The target is a nucleotidyltransferase domain-containing protein from Flavobacteriales.

Target sequence: MLKNLIAKDREGFKHLCETHEVASLHAFGSSVAGDFNESSDVDLIVDFKAKDPLRFGELMLALWDKLEGFFGRKVDLLTLRSVKNPVMLSEIDRTKLLVYDGSQAQVLV

Starting minibinder sequence: KDDIIWFLIDFFLILKRFIKFKSERAKAKASSKKKKEKIEEEREELIKEAKSLFLAILRALASQ

Folding the sequences together gives this model.
């Protein structure tokens, strides 16, 4: 379960999101609703507080590396705006689960 | 300028998903665990190269 991986170090996860200016982080797909196992990628959708796209891109790359380190496995990190496939959009809408809320600096799982 | 950077971020994420899609299709057809591991190594290398290029482009745009 994805929440068990976060629970192993909730304060570390919170700190990681805070220091990367995360506005929101959602899990989706098999990370939430499916057959999540030790070989599964972690599927995440991120938004950042930064409005400058250069800063946004830098934070995205840095956070991606740190999340793979935190989870000890591959992370598929996306933004909602980058998803064009309607089948994937439907799956995201159906399964998405907010795991970090940057407005309250709060881990939600 | 900002529009171009947003486009590049979106493009990088779409490209990353395309590389993963091709890798998963290839792994589904692979006859052995060793072939699947090789396909995964190639995916990881492509992603590493794409990240490096994307970062280089961002840095070049920042210097303008």
């Amino acid at each position: 379960m994805l929440k068990n991986l976060i629970a192993k170090d909730r304060e570390g996860f919170k700190h990681l999101c805070e220091t990367h200016e995360v506005a929101s982080l959602h899990a989706f797909g098999s990370s939430v609703a499916g057959d999540f196992n030790e070989s599964s990628d972690v599927d995440l959708i991120v938004d950042f507080k930064a409005k400058d796209p250069l800063r946004f891109g830098e934070l995205m790359l840095a956070l991606w590396d740190k999340l793979e380190g935190f989870f000890g496995r591959k992370v598929d990190l996306l933004t909602l705006r980058s998803v064009k496939n309607p089948v994937m959009l439907s799956e995201i809408d159906r399964t998405k689960l907010l795991v970090y809320d940057g407005s309250q600096a709060q881990v939600l799982v | 300028k900002d529009d171009i950077i947003w486009f590049l971020i979106d493009f990088f994420l779409i490209l990353k998903r395309f590389i993963k899609f091709k890798s998963e299709r290839a792994k589904a057809k692979a006859s052995s665990k060793k072939k699947k591991e090789k396909i995964e190594e190639e995916r990881e290398e492509l992603i590493k190269e794409a990240k490096s290029l994307f970062l280089a482009i961002l840095r070049a745009l920042a210097s303008q």

All structures and shifts in binding described here are computed predictions, and none has been measured.

## Round 1: Ile9 and Arg17

What happens when the starting binder has threonine in place of Ile9 and glutamine in place of Arg17?

Prediction: The modelled interaction stays about the same, so the starting design is kept. In the binder's first helix, Ile9 touches the target's Pro53, Gly57 and Met60, while the smaller threonine reaches only Met60. Gln17 gives up the target's Met88 but forms hydrogen bonds with its Ser82. A loss and a gain may be cancelling.

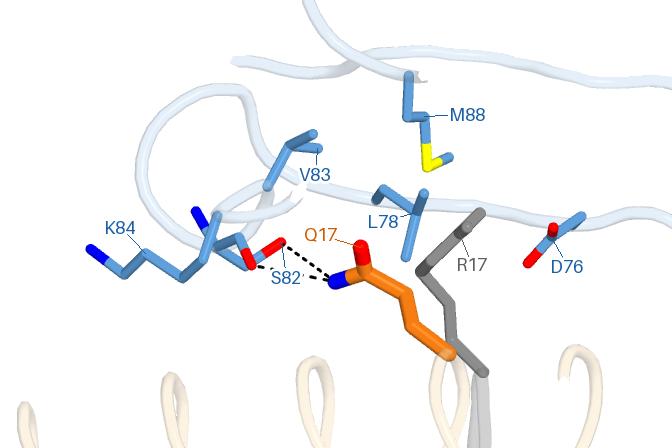
Glutamine (orange) in place of Arg17 (gray), with target residues including Leu78, Ser82 and Met88 in blue. Each close-up shows one of several predicted models, with close polar atoms joined by dashes; the text counts only contacts that most of the models share.

## Round 2: Asp2 and Phe12

How does the binder fare with arginine in place of Asp2 and isoleucine in place of Phe12?

Prediction: It is expected to be a weaker binder, and both changes are dropped. Arg2 removes a negative charge from beside the target's Asp52, which looks helpful. However, Phe12 rests against the target's Met60, Leu61 and Trp64, whereas isoleucine only grazes Met60. The lost hydrophobic contact may outweigh any relief from repulsion.

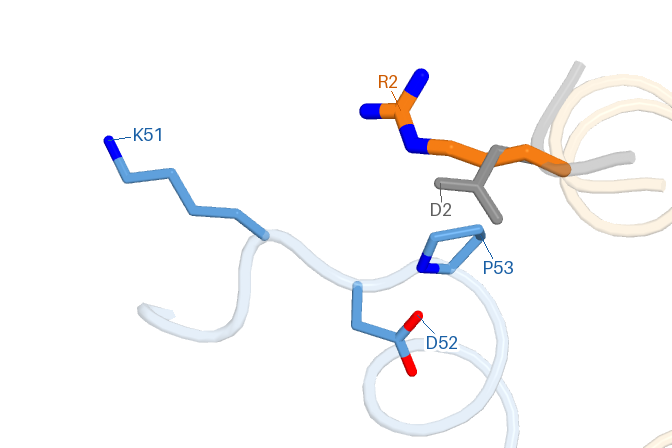
Arginine in place of Asp2, near the target's Lys51, Asp52 and Pro53.

## Round 3: Arg17

What does glutamine in place of Arg17 do by itself?

Prediction: The modelled interface improves, making this the best design so far. Arginine lies against the target's Leu78 and Met88. Glutamine keeps Leu78, touches Val83 and hydrogen-bonds to the backbone and side chain of Ser82, so its shorter, neutral amide seems well placed for these polar groups. The result also suggests that threonine at binder position 9 masks this benefit in round 1.

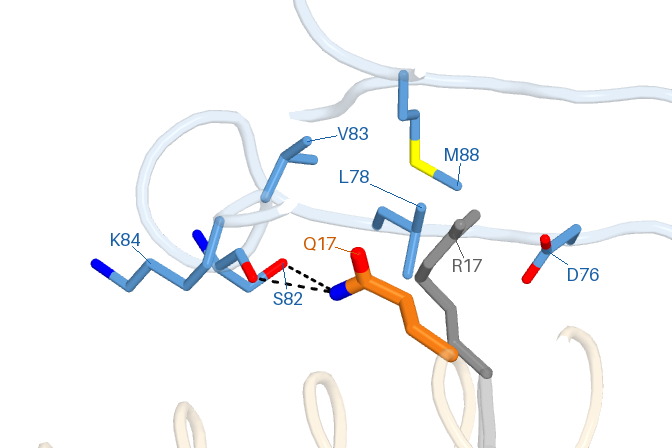
Glutamine in place of Arg17, with the target's Leu78, Ser82, Val83 and Met88.

## Round 4: Asp10

With Gln17 carried forward, what follows from asparagine in place of the binder's Asp10?

Prediction: The modelled interaction is essentially unchanged, and the change is not adopted. Aspartate forms a salt bridge with the target's Arg81. Asparagine, similar in shape but uncharged, loses the bridge while still touching Arg81, which suggests that the charge pairing adds little here.

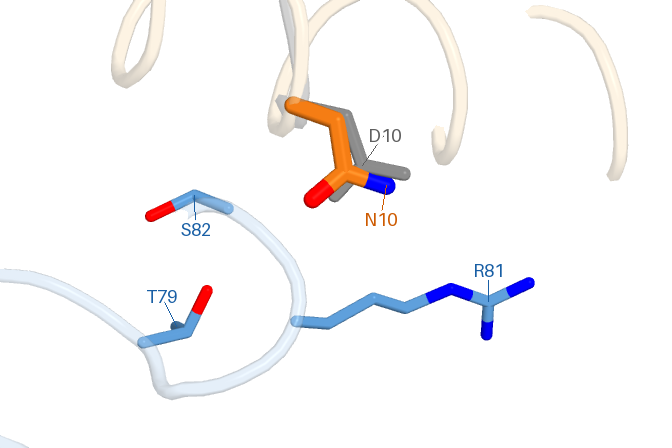
Asparagine in place of Asp10, beside the target's Thr79, Arg81 and Ser82.

## Round 5: Leu13

How does the interface respond to phenylalanine in place of the binder's Leu13?

Prediction: The modelled interface deteriorates sharply, so leucine stays. Both side chains meet the target's Met60, Leu78, Thr79 and Ser82, but their binder neighbours fare differently. With phenylalanine, Ile9 leaves the target's Met60, Ile14 leaves its Lys84, and Lys16 loses a hydrogen bond to its Leu77 backbone. The ring is probably too bulky to let the helix settle.

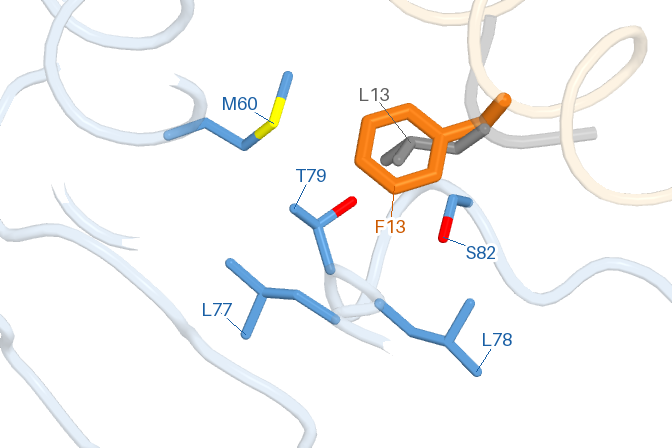
Phenylalanine in place of Leu13, among the target's Met60, Leu78, Thr79 and Ser82.

## Round 6: Asp10 and Phe12

What if the binder takes threonine in place of Asp10 and leucine in place of Phe12?

Prediction: The modelled interaction gets weaker, and neither change is kept. Thr10 loses the salt bridge to the target's Arg81. Leu12 only brushes the target's Met60 and Leu61, missing the Trp64 that phenylalanine reaches. The binder's Gln17 also loses its hydrogen bond to the side chain of target Ser82. Either change could be responsible.

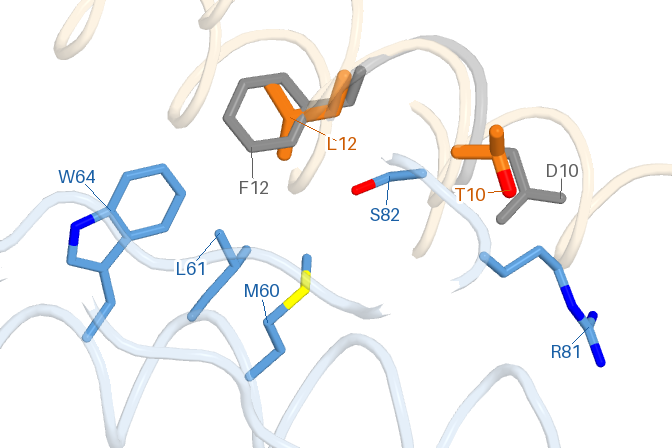
Leucine in place of Phe12 and threonine in place of Asp10, with the target's Met60, Trp64 and Arg81.

## Round 7: Gln17 and Leu58

Where does the binder stand with phenylalanine in place of Gln17 and serine in place of Leu58?

Prediction: It is expected to be a much weaker binder, and the pair is discarded. Phenylalanine cannot reproduce glutamine's hydrogen bonds to the target's Ser82 and finds no lasting contact. In the binder's second helix, Leu58 covers the target's Leu54 and Gly57, while the small, polar serine scarcely reaches Leu54. Both losses plausibly contribute.

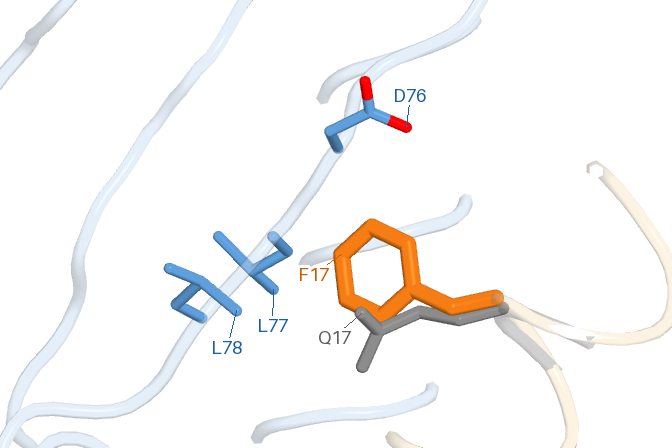
Phenylalanine in place of Gln17, with the old binder laid onto the new pose near the target's Asp76, Leu77 and Leu78.

## Round 8: Phe12 and Arg43

What comes of glycine in place of Phe12 and aspartate in place of Arg43 in the binder?

Prediction: The modelled interaction gets far weaker, and the best design so far stands. No reliable bound arrangement emerges, so only the old contacts offer clues. Glycine removes the ring that meets the target's Met60 and Trp64, and it tends to destabilize helices. Aspartate puts a negative charge where Arg43 forms a salt bridge with the target's Asp41.

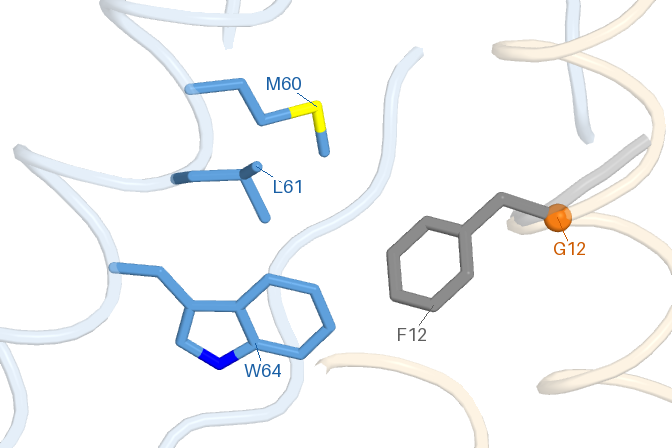
Glycine in place of Phe12, with the target's Met60, Leu61 and Trp64.

## Round 9: Phe12

What is the effect of isoleucine in place of the binder's Phe12, with nothing else altered?

Prediction: The modelled interface deteriorates, so Phe12 remains. Isoleucine loses the target's Trp64 and keeps only faint contact with Met60, while the binder's Gln17 loses its hydrogen bond to the side chain of target Ser82. This round isolates position 12: a short, branched side chain apparently cannot span the patch as the ring does, despite being hydrophobic.

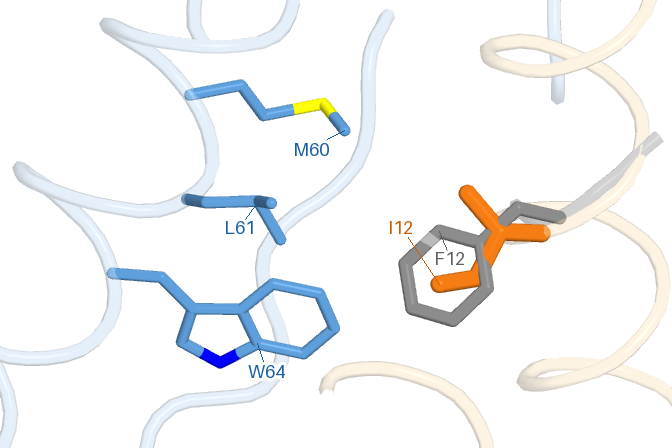
Isoleucine in place of Phe12, facing the target's Met60, Leu61 and Trp64.

## Round 10: Leu13 and Ile47

How does the binder do with phenylalanine in place of Leu13 together with leucine in place of Ile47?

Prediction: A weaker binder is expected, and both changes are set aside. Leu47 touches the target's Trp64 just as isoleucine does. Phe13 keeps leucine's partners, but the binder's Ile9 and Ile14 again lose target contacts, consistent with crowding. The setback is smaller than in round 5, for reasons the contacts leave unclear.

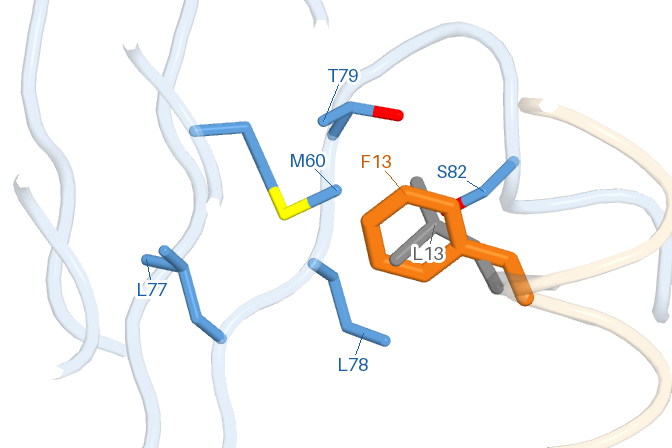
Phenylalanine in place of Leu13, next to the target's Met60, Leu78, Thr79 and Ser82.

## Round 11: Lys16

What happens with phenylalanine in place of the binder's Lys16?

Prediction: The modelled interface holds about level, and lysine is retained. Lys16 touches the target's Trp64, forms a salt bridge with Asp76 and hydrogen-bonds to the Leu77 backbone. Phenylalanine gives up those polar links but lies against the target's Trp64, Asp76 and Leu78, so new surface contact may make up the difference.

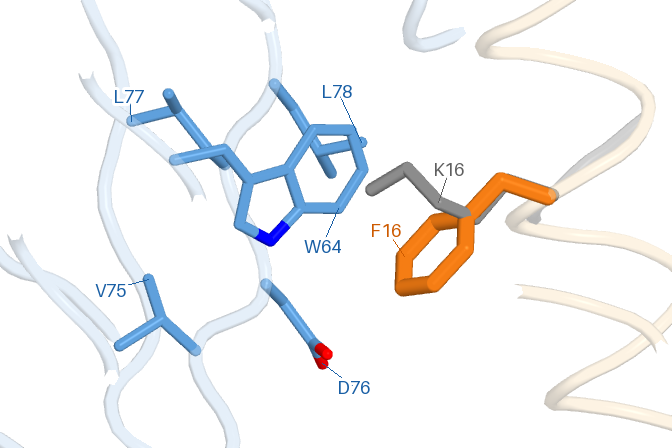
Phenylalanine in place of Lys16, near the target's Trp64, Asp76, Leu77 and Leu78.

## Round 12: Gln17 and Arg43

What do leucine in place of Gln17 and methionine in place of Arg43 mean for the binder?

Prediction: The modelled interaction gets much weaker, so neither is carried forward. Leu17 touches the target's Leu78 and Met88, but its side chain cannot hydrogen-bond to Ser82. Met43 loses the salt bridge to the target's Asp41 and gains no stable partner. Both sites appear to suit polar side chains, though their effects cannot be separated here.

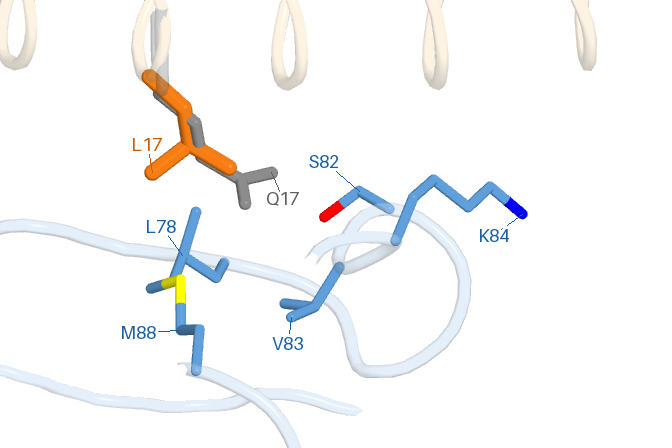
Leucine in place of Gln17, with the target's Leu78, Ser82 and Met88.

## Round 13: Leu13 and Leu55

How does the binder respond to alanine in place of Leu13 and glutamate in place of Leu55?

Prediction: It is expected to be a weaker binder, and both leucines stay. Alanine loses the target's Met60, Leu78 and Thr79 and only skims Ser82, probably leaving the site underfilled. Glu55 still touches the target's Leu61, but sets a charge against that hydrophobic side chain, which may also carry a cost.

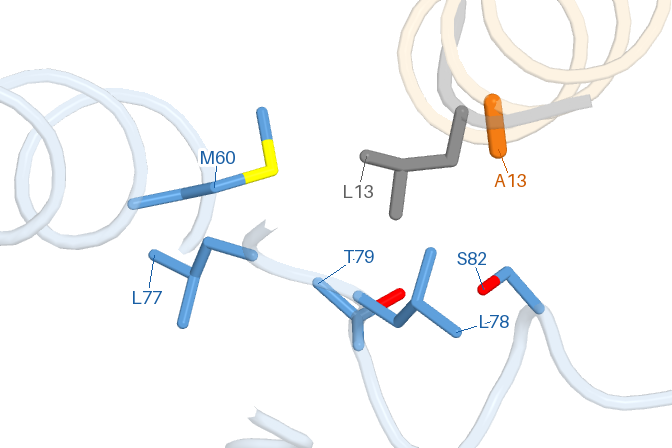
Alanine in place of Leu13, with the target's Met60, Leu78, Thr79 and Ser82.

## Round 14: Lys16 and Lys20

What if the binder has threonine in place of Lys16 and arginine in place of Lys20?

Prediction: The modelled interaction gets stronger, and both changes join Gln17 in the best design so far. Thr16 keeps the target's Trp64 but gives up the links to Asp76 and Leu77. Lys20 forms salt bridges with the target's Asp41, Asp43 and Asp76. Arginine loses the one to Asp43, but settles against Asp76 and hydrogen-bonds to the target's Val75 backbone. Its broad guanidinium group may suit this acidic patch, although neither change is tested alone.

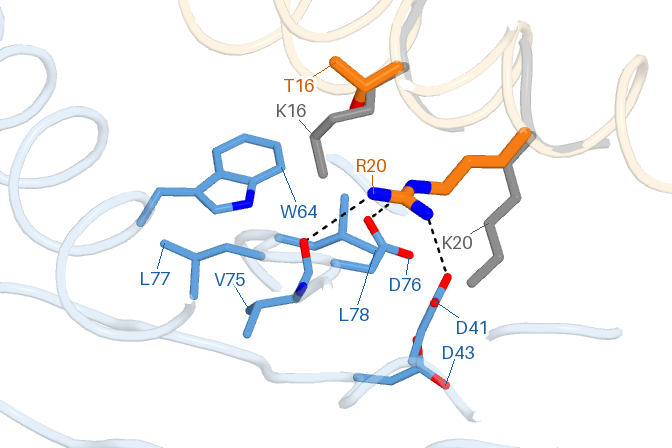
Arginine in place of Lys20 and threonine in place of Lys16, with the target's Asp41, Trp64, Val75 and Asp76.

## Round 15: Ile5

On this updated binder, what does tyrosine in place of Ile5 do?

Prediction: The modelled interface deteriorates, so isoleucine is kept. Ile5 sits against the target's Pro53 and Leu54, while tyrosine holds only Pro53. The longer, flat side chain seems to fit this nonpolar spot less well.

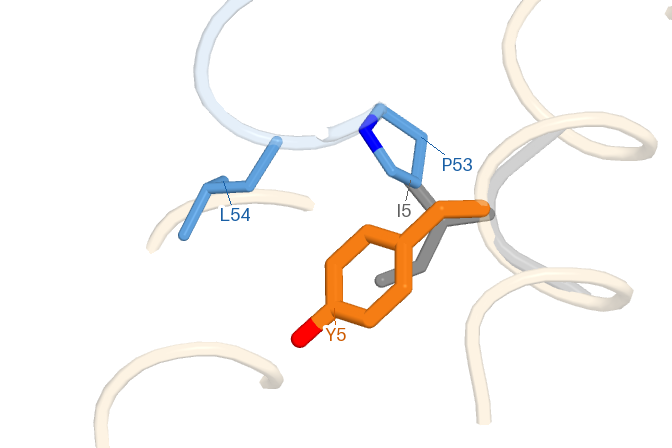
Tyrosine in place of Ile5, beside the target's Pro53 and Leu54.

## Round 16: Phe12 and Leu61

What results from methionine in place of Phe12 and phenylalanine in place of Leu61, both in the binder?

Prediction: The modelled interaction is about as strong as before, and the pair is not adopted. Met12 keeps the target's Trp64 but loses its Met60 and Leu61. Binder position 61 hardly reaches the target's Leu54 with either side chain. Retaining Trp64, which isoleucine and leucine at position 12 both miss, may help explain why methionine is tolerated in this pairing.

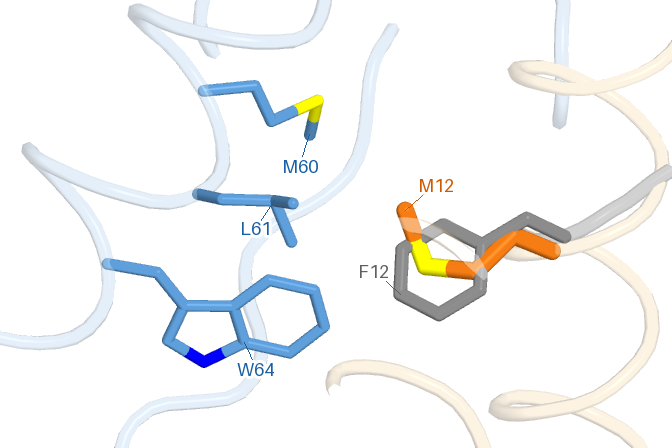
Methionine in place of Phe12, with the target's Met60, Leu61 and Trp64.

## The resulting design

The best design overall comes from round 14. It carries threonine in place of Lys16, glutamine in place of Arg17 and arginine in place of Lys20. It is expected to be a much stronger binder than the starting design, and its interface is predicted with confidence.

Final sequence: KDDIIWFLIDFFLILTQFIRFKSERAKAKASSKKKKEKIEEEREELIKEAKSLFLAILRALASQ

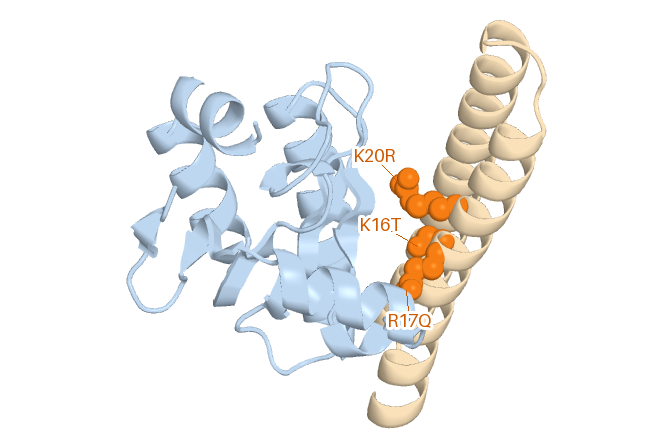
The whole final complex, with the target pale blue, the binder pale orange and the side chains that differ from the start as orange spheres.

## What this target wants

The predictions favor a closely fitted hydrophobic face on the binder's first helix: isoleucine at positions 5 and 9, leucine at 13, and a side chain at 12, such as phenylalanine, long enough to reach the target's Trp64. The binder's Phe54, Leu55 and Leu58 extend this face along the second helix.

Beside that face, they favor specific polar partners: glutamine at 17 for the target's Ser82, and arginine at 20, paired with threonine at 16, for its Asp41, Val75 and Asp76. The binder's Arg43 also meets the target's Asp41, while the charge at position 10 appears dispensable.

The predictions argue against tyrosine at 5, shorter branched side chains at 12 and a bulky ring at 13. With less certainty, because these changes come in pairs, they also discourage glycine at 12, alanine at 13, hydrophobic side chains at 17, loss of the positive charge at 43, and polar side chains at 55 or 58.